# Side-chain swaps in a minibinder against SpoOM

A methionine flanked by glutamates sits on one strand of the target, the SpoOM protein from Staphylococcus, in a site that also offers aromatic and basic side chains. All structures and binding outcomes described here are computed predictions, and none comes from an assay.

Target sequence: MGFDNVLTSLGINGMKVFIRLNQREYDLSDTISGCVHLKAGQSDQKVTHIVLTMIEKYPNDDETSDFSYLTHELDRFVIDEAFTIDVGEDKKIDFSFKPESLTFKSLKSHIYLHTHVYIGHGLDEEMEAVIPYRR

Starting minibinder, 64 residues: GYNLRVLERDLDTGEEVILEFVFLNARSLAEAREFGRGFLEFLRSEAAPNIESRIVTVEEDREQ

Predicted starting complex, target first:
């Protein structure tokens, strides 16, 4: 394991994760589709799987609470594919899933697609995209 | 984390949209801006020729 692998294990010069959604506006019945783009860091890395989680964040109307916002998981989709990303490699993984029976807690809810890339050695990578639902 | 907002403009129709993302692993505003520039390059590489885009803001996410 070379010096670049040590830096990657500490999160330095590690893989970059970018997520893009295919639609700019959503209705509740729409399929969620897009891509996860992985850009290699300074060393080879193993991805064990990727989890896409729909997360709702909404204001806490309880003025006595210490928490200004509440979080609720709406759905999740697992890309159960293991692979290696070699130095200099870019990988694009397309996804498509239809959420079941969405209902939001608040008219002020914001909906996110949280992407979590599980990496065998080193720090996992995460990114979120806002899913812009029509109001 | 750090919020990134990107303006996309359709040069054919004049329509504009704000896309919003969160860099959960960015450790500073400077790092988030670097991630944002890389992400903008990716978005532009995937975009149709009539779509123009730019970063509007990169700012710390003030969750409680």

That methionine is the target's M127. The binder's second strand pairs with the backbone of target E128 and V130, while its first helix lies across target K16, F18 and R20. Each trial makes a swap in the current lead, the best design so far, beginning with the starting sequence.

## Trial 1

Binder E20, on the second strand, rests against target V130 and shares a backbone hydrogen bond with it. Would E20->F change predicted binding?

Yes, it is predicted to weaken, and the swap is dropped. Phenylalanine keeps both interactions, so the contacts do not explain the loss.

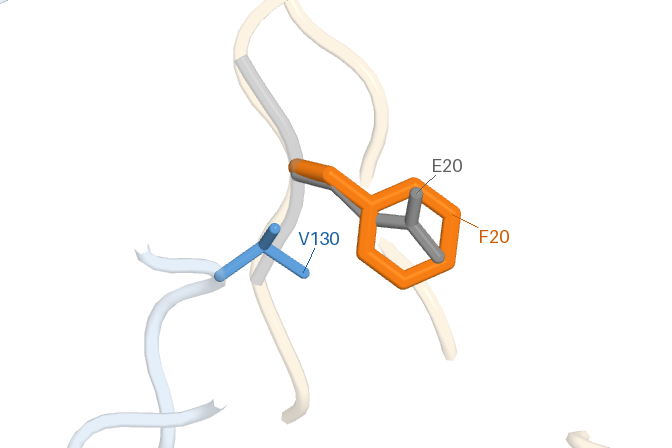
E20->F beside target V130, with the old side chain gray, the new one orange and target residues blue. Each close-up shows one of several predicted models, with close polar atoms joined by dashes; the text follows the consensus of the predictions, so the two can differ.

## Trial 2

Binder E46, on the first helix, touches target R20 and forms a salt bridge with K92. Does E46->K damage modelled binding?

It does, severely, and E46 stays. The binder no longer has a reliable placement on the target, probably because a positive charge now faces two basic residues.

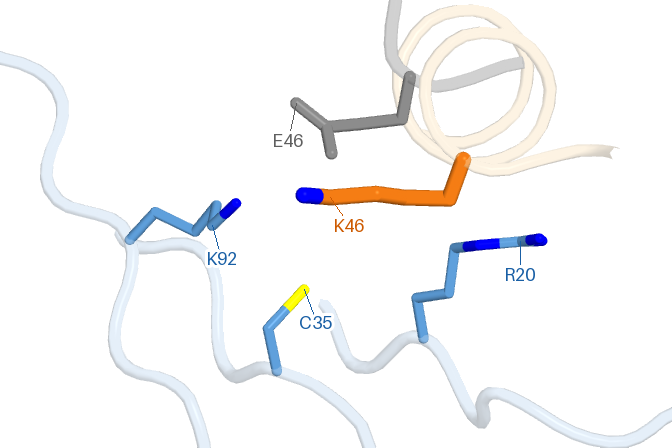
E46->K with target R20, C35 and K92.

## Trial 3

E46->W puts a large aromatic side chain in place of that same glutamate, beside target R20 and K92. Would you agree that this variant should bind better than the current lead?

The prediction disagrees: it binds worse and is set aside. Tryptophan lies against target R20 and C35, while binder E8 gains a salt bridge to R20 and binder E63 meets target Y69. These additions apparently cannot replace the lost bridge to K92.

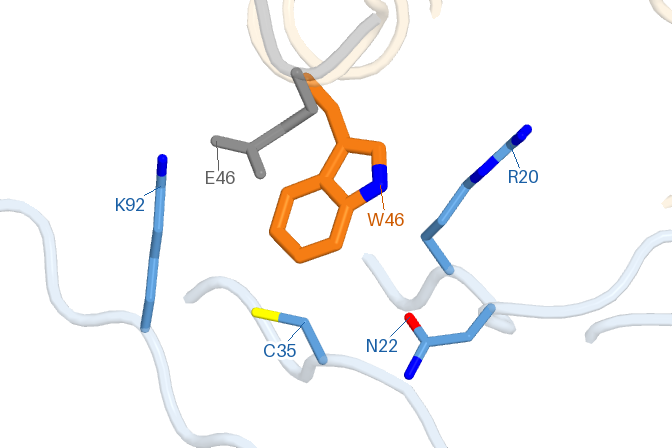
E46->W with target R20, N22, C35 and K92.

## Trial 4

Binder V22, on the second strand, touches target Y112 and E128 and pairs with the E128 backbone. Where does V22->K stand relative to the current lead?

Far behind in predicted binding, so V22 stays. Lysine keeps the E128 interactions but loses Y112 and comes close to target K57, and binder L24 loses touch with target M127. Repulsion between the lysines is a likely cause.

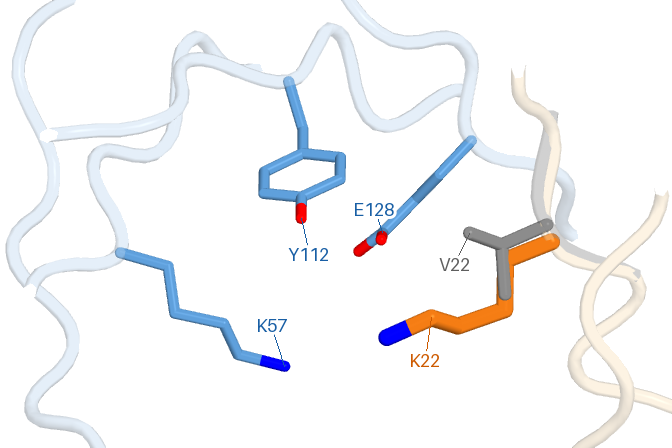
V22->K with target K57, Y112 and E128.

## Trial 5

E46->H replaces the helix glutamate that meets target R20 and K92. Before it goes on an order sheet, is it expected to hurt binding?

Yes, predicted binding suffers greatly, and the swap is rejected. No dependable bound arrangement emerges. Histidine, like lysine and tryptophan, lacks the negative charge that this basic patch seems to need.

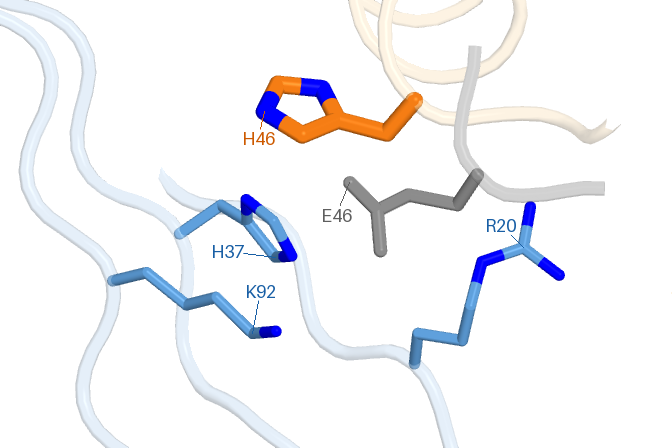
E46->H with target R20, H37 and K92.

## Trial 6

Binder F35, on the first helix, leans on target K16. Would F35->D leave the design binding any differently?

Yes, it is predicted to bind more strongly and becomes the current lead. Aspartate keeps the K16 contact and adds a salt bridge, and binder E31 also bridges to K16. Binder F23 gains target F18, while binder V22 loses target Y112. A polar residue probably suits the lysine's surroundings better than a hydrophobic ring.

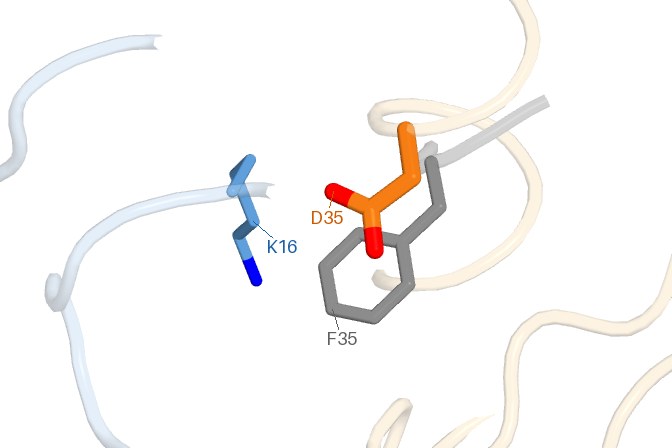
F35->D with target K16.

## Trial 7

Binder F39, a helical turn along, nestles against target F18, I19 and M127. Does F39->Q damage binding?

It doesn't; computed binding improves, and the swap joins the current lead. Glutamine keeps F18, gives up M127 and hydrogen-bonds to the I19 backbone. Binder F42 gains target I19 and K92, while binder F23 leaves F18. Satisfying a backbone polar group may be worth more here than the ring's hydrophobic contact.

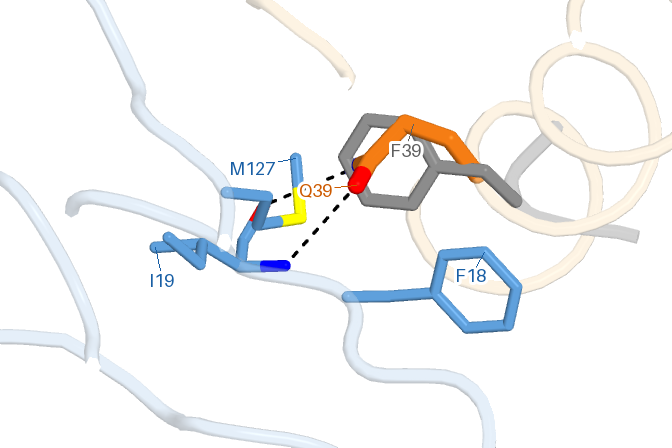
F39->Q with target F18, I19 and M127.

## Trial 8

Binder R62, in a loop near the chain's end, has no lasting contact with the target. Is it fair to claim that R62->P makes a better binder?

No, predicted binding is about equal, and R62 stays. Proline makes no lasting contact either, which probably explains the indifference.

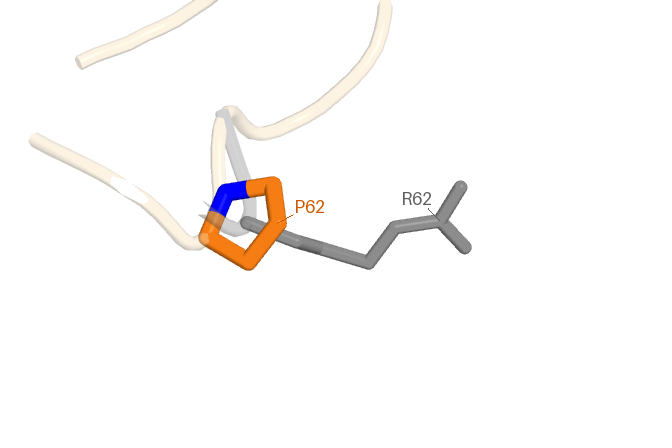
R62->P, with no target residue near enough to draw.

## Trial 9

In the current lead, binder V22 touches target E128 and pairs with its backbone. Where does V22->I place the design?

Level with the current lead in modelled binding, so valine remains. Isoleucine keeps those interactions and reaches target Y112, without evident benefit. Both side chains are hydrophobic and beta-branched, which likely suits this strand.

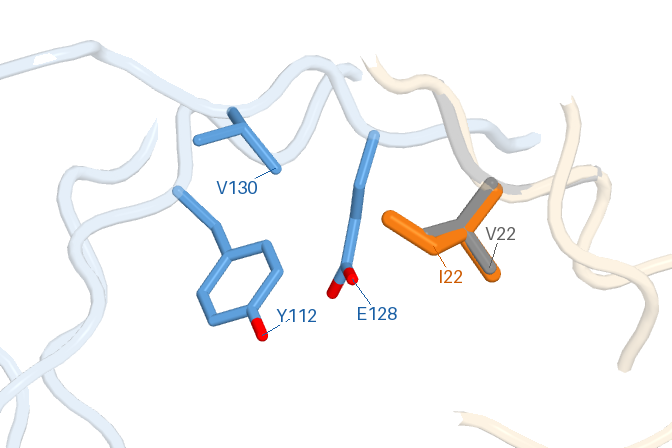
V22->I with target Y112, E128 and V130.

## Trial 10

R62->D reverses the charge of the binder loop residue that has no steady partner on the target. Should anyone ordering it expect weaker binding?

No, the prediction is essentially neutral, and the swap is not kept. Aspartate also finds no partner, so charge here seems to matter little.

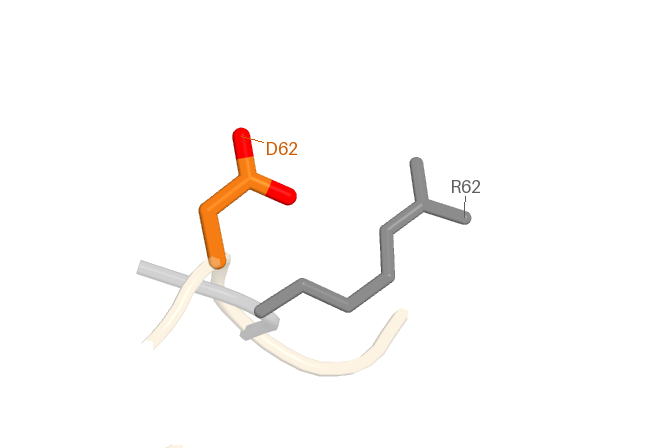
R62->D, with no target residue within drawing range.

## Trial 11

Binder F21, on the second strand, covers target M127 and A129. Would F21->Y make any difference to binding?

Essentially none is predicted, and F21 stays. Tyrosine covers the same residues, suggesting that the ring does the work and the hydroxyl is merely tolerated.

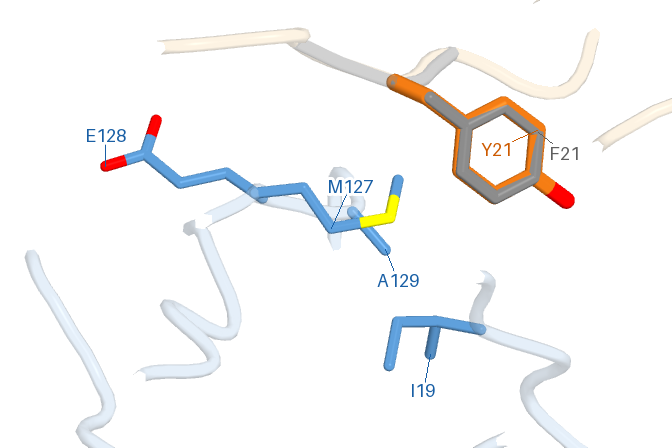
F21->Y with target I19, M127, E128 and A129.

## Trial 12

Binder N3, on the first strand, makes no consistent contact with the target. Does N3->R harm binding?

It doesn't; predicted binding improves, and this variant becomes the current lead. Arginine lies against target Y112 and hydrogen-bonds to it. Binder E63 gains contact and a hydrogen bond with target H110, and binder E46 settles against target K92, though binder V22 loses its packing with E128. The longer side chain probably spans a gap that asparagine cannot.

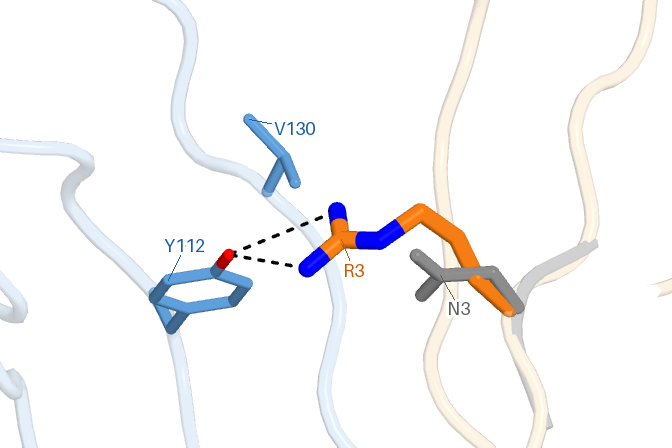
N3->R with target Y112 and V130.

## Trial 13

Binder E63, in the terminal loop, now touches target Y69 and H110 and hydrogen-bonds to H110 and Y112. Would you agree that E63->L improves on the current lead?

The prediction has them about equal, so E63 stays. Leucine only grazes target K57 and Y69, while binder R27 picks up target I12. The lost hydrogen bonds may be worth little, or the new contact may offset them.

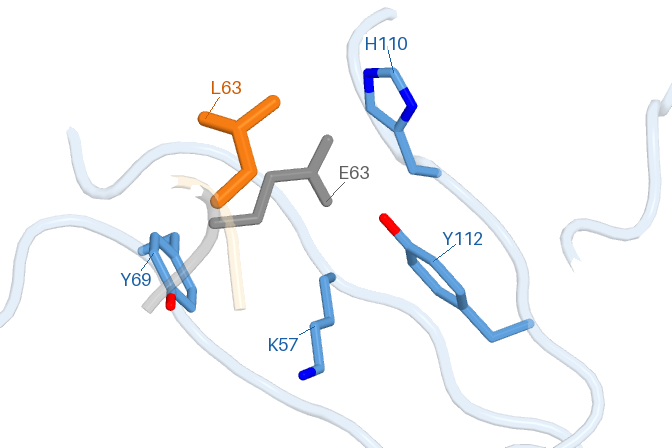
E63->L with target K57, Y69, H110 and Y112.

## Trial 14

Binder D35 sits against target K16 and forms a salt bridge with it. Where does D35->Q rank beside the current lead?

Level in computed binding, and D35 is retained. Glutamine only brushes target V17 and F18, with no bridge. The earlier gain at this position may therefore owe more to removing phenylalanine than to adding a charge.

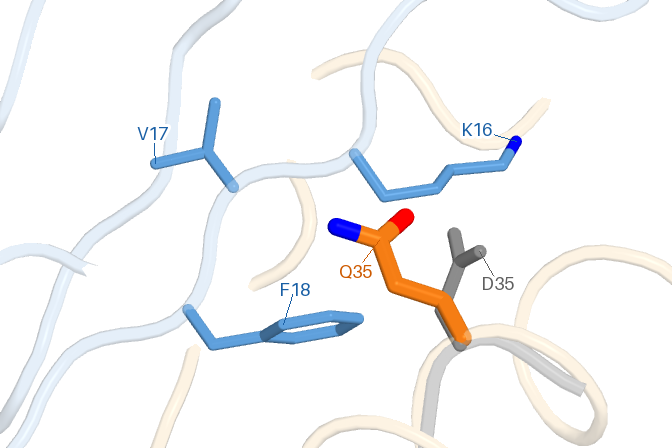
D35->Q with target K16, V17 and F18.

## Trial 15

E63->D shortens the binder's loop acid that reaches target Y69, H110 and Y112. Before it is ordered, is there a predicted cost to binding?

No, it is essentially neutral, and the current lead stands. Aspartate keeps only the Y69 contact, again suggesting that these hydrogen bonds are dispensable.

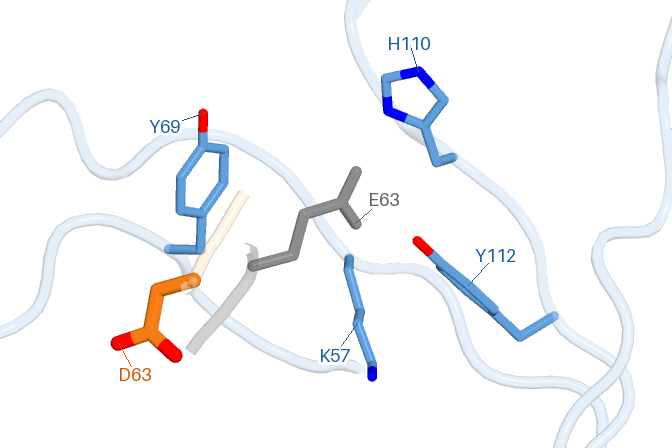
E63->D with target K57, Y69, H110 and Y112.

## Trial 16

Binder N25, in the loop after the second strand, hydrogen-bonds to target E125 and the D124 backbone. Would N25->H alter binding?

No, modelled binding is much the same, and N25 stays. Histidine touches and hydrogen-bonds to target E125 and E126, apparently an even trade of polar contacts.

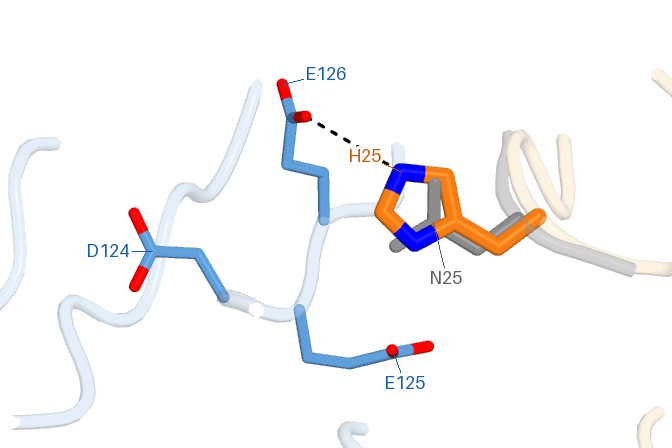
N25->H with target D124, E125 and E126.

## Trial 17

Binder R3 rests on target Y112 and hydrogen-bonds to it. Does R3->E damage binding?

It does; predicted binding falls sharply, and R3 stays. Glutamate holds no stable contact, and the binder sits differently on the target. Asparagine also lacks contacts here, so the negative charge may add a penalty of its own, perhaps through repulsion from the target's acidic strand.

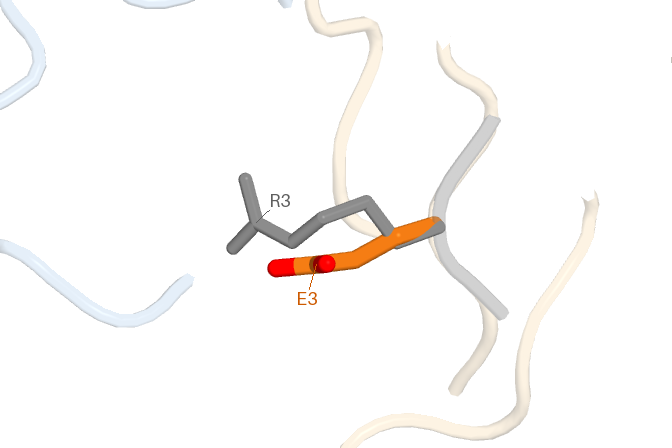
R3->E, with the old binder laid onto the new pose and no target residue close enough to draw.

## What this target wants from a binder

The best design overall carries N3->R/F35->D/F39->Q and is predicted to bind far better than the start.

Final sequence: GYRLRVLERDLDTGEEVILEFVFLNARSLAEAREDGRGQLEFLRSEAAPNIESRIVTVEEDREQ

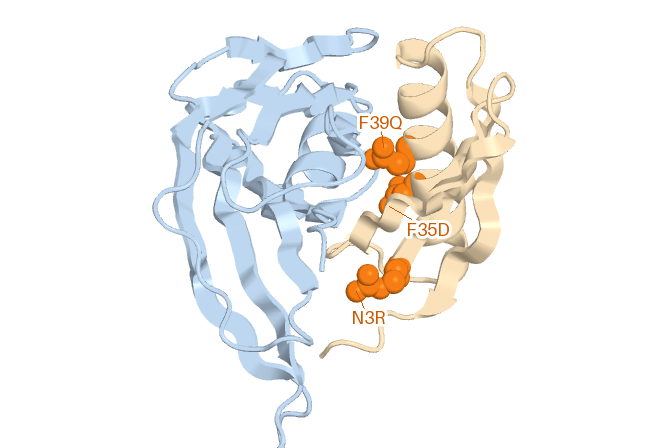
The final complex, with the target pale blue, the binder pale orange and side chains that differ from the start as orange spheres.

The predictions favor a binder strand that pairs with target E128 and V130 through positions 22 and 20, with binder F21, F23 and L24 gathered around target M127. Position 21 accepts phenylalanine or tyrosine, and position 22 valine or isoleucine. On the binder's first strand, arginine at 3 is preferred, reaching target Y112.

Along the binder's helix, they favor aspartate or glutamine at 35, glutamine at 39 to meet the target's I19 backbone, and glutamate at 46 facing target R20 and K92. Binder F42 makes broad contact nearby, though no trial tests it. Loop positions 25, 62 and 63 tolerate the swaps tried.

The predictions argue most strongly against lysine at binder position 22, lysine or histidine at 46, and glutamate at 3. They also disfavor tryptophan at 46 and phenylalanine at 20, 35 or 39, all places where a suitable polar side chain fares better than a hydrophobic ring.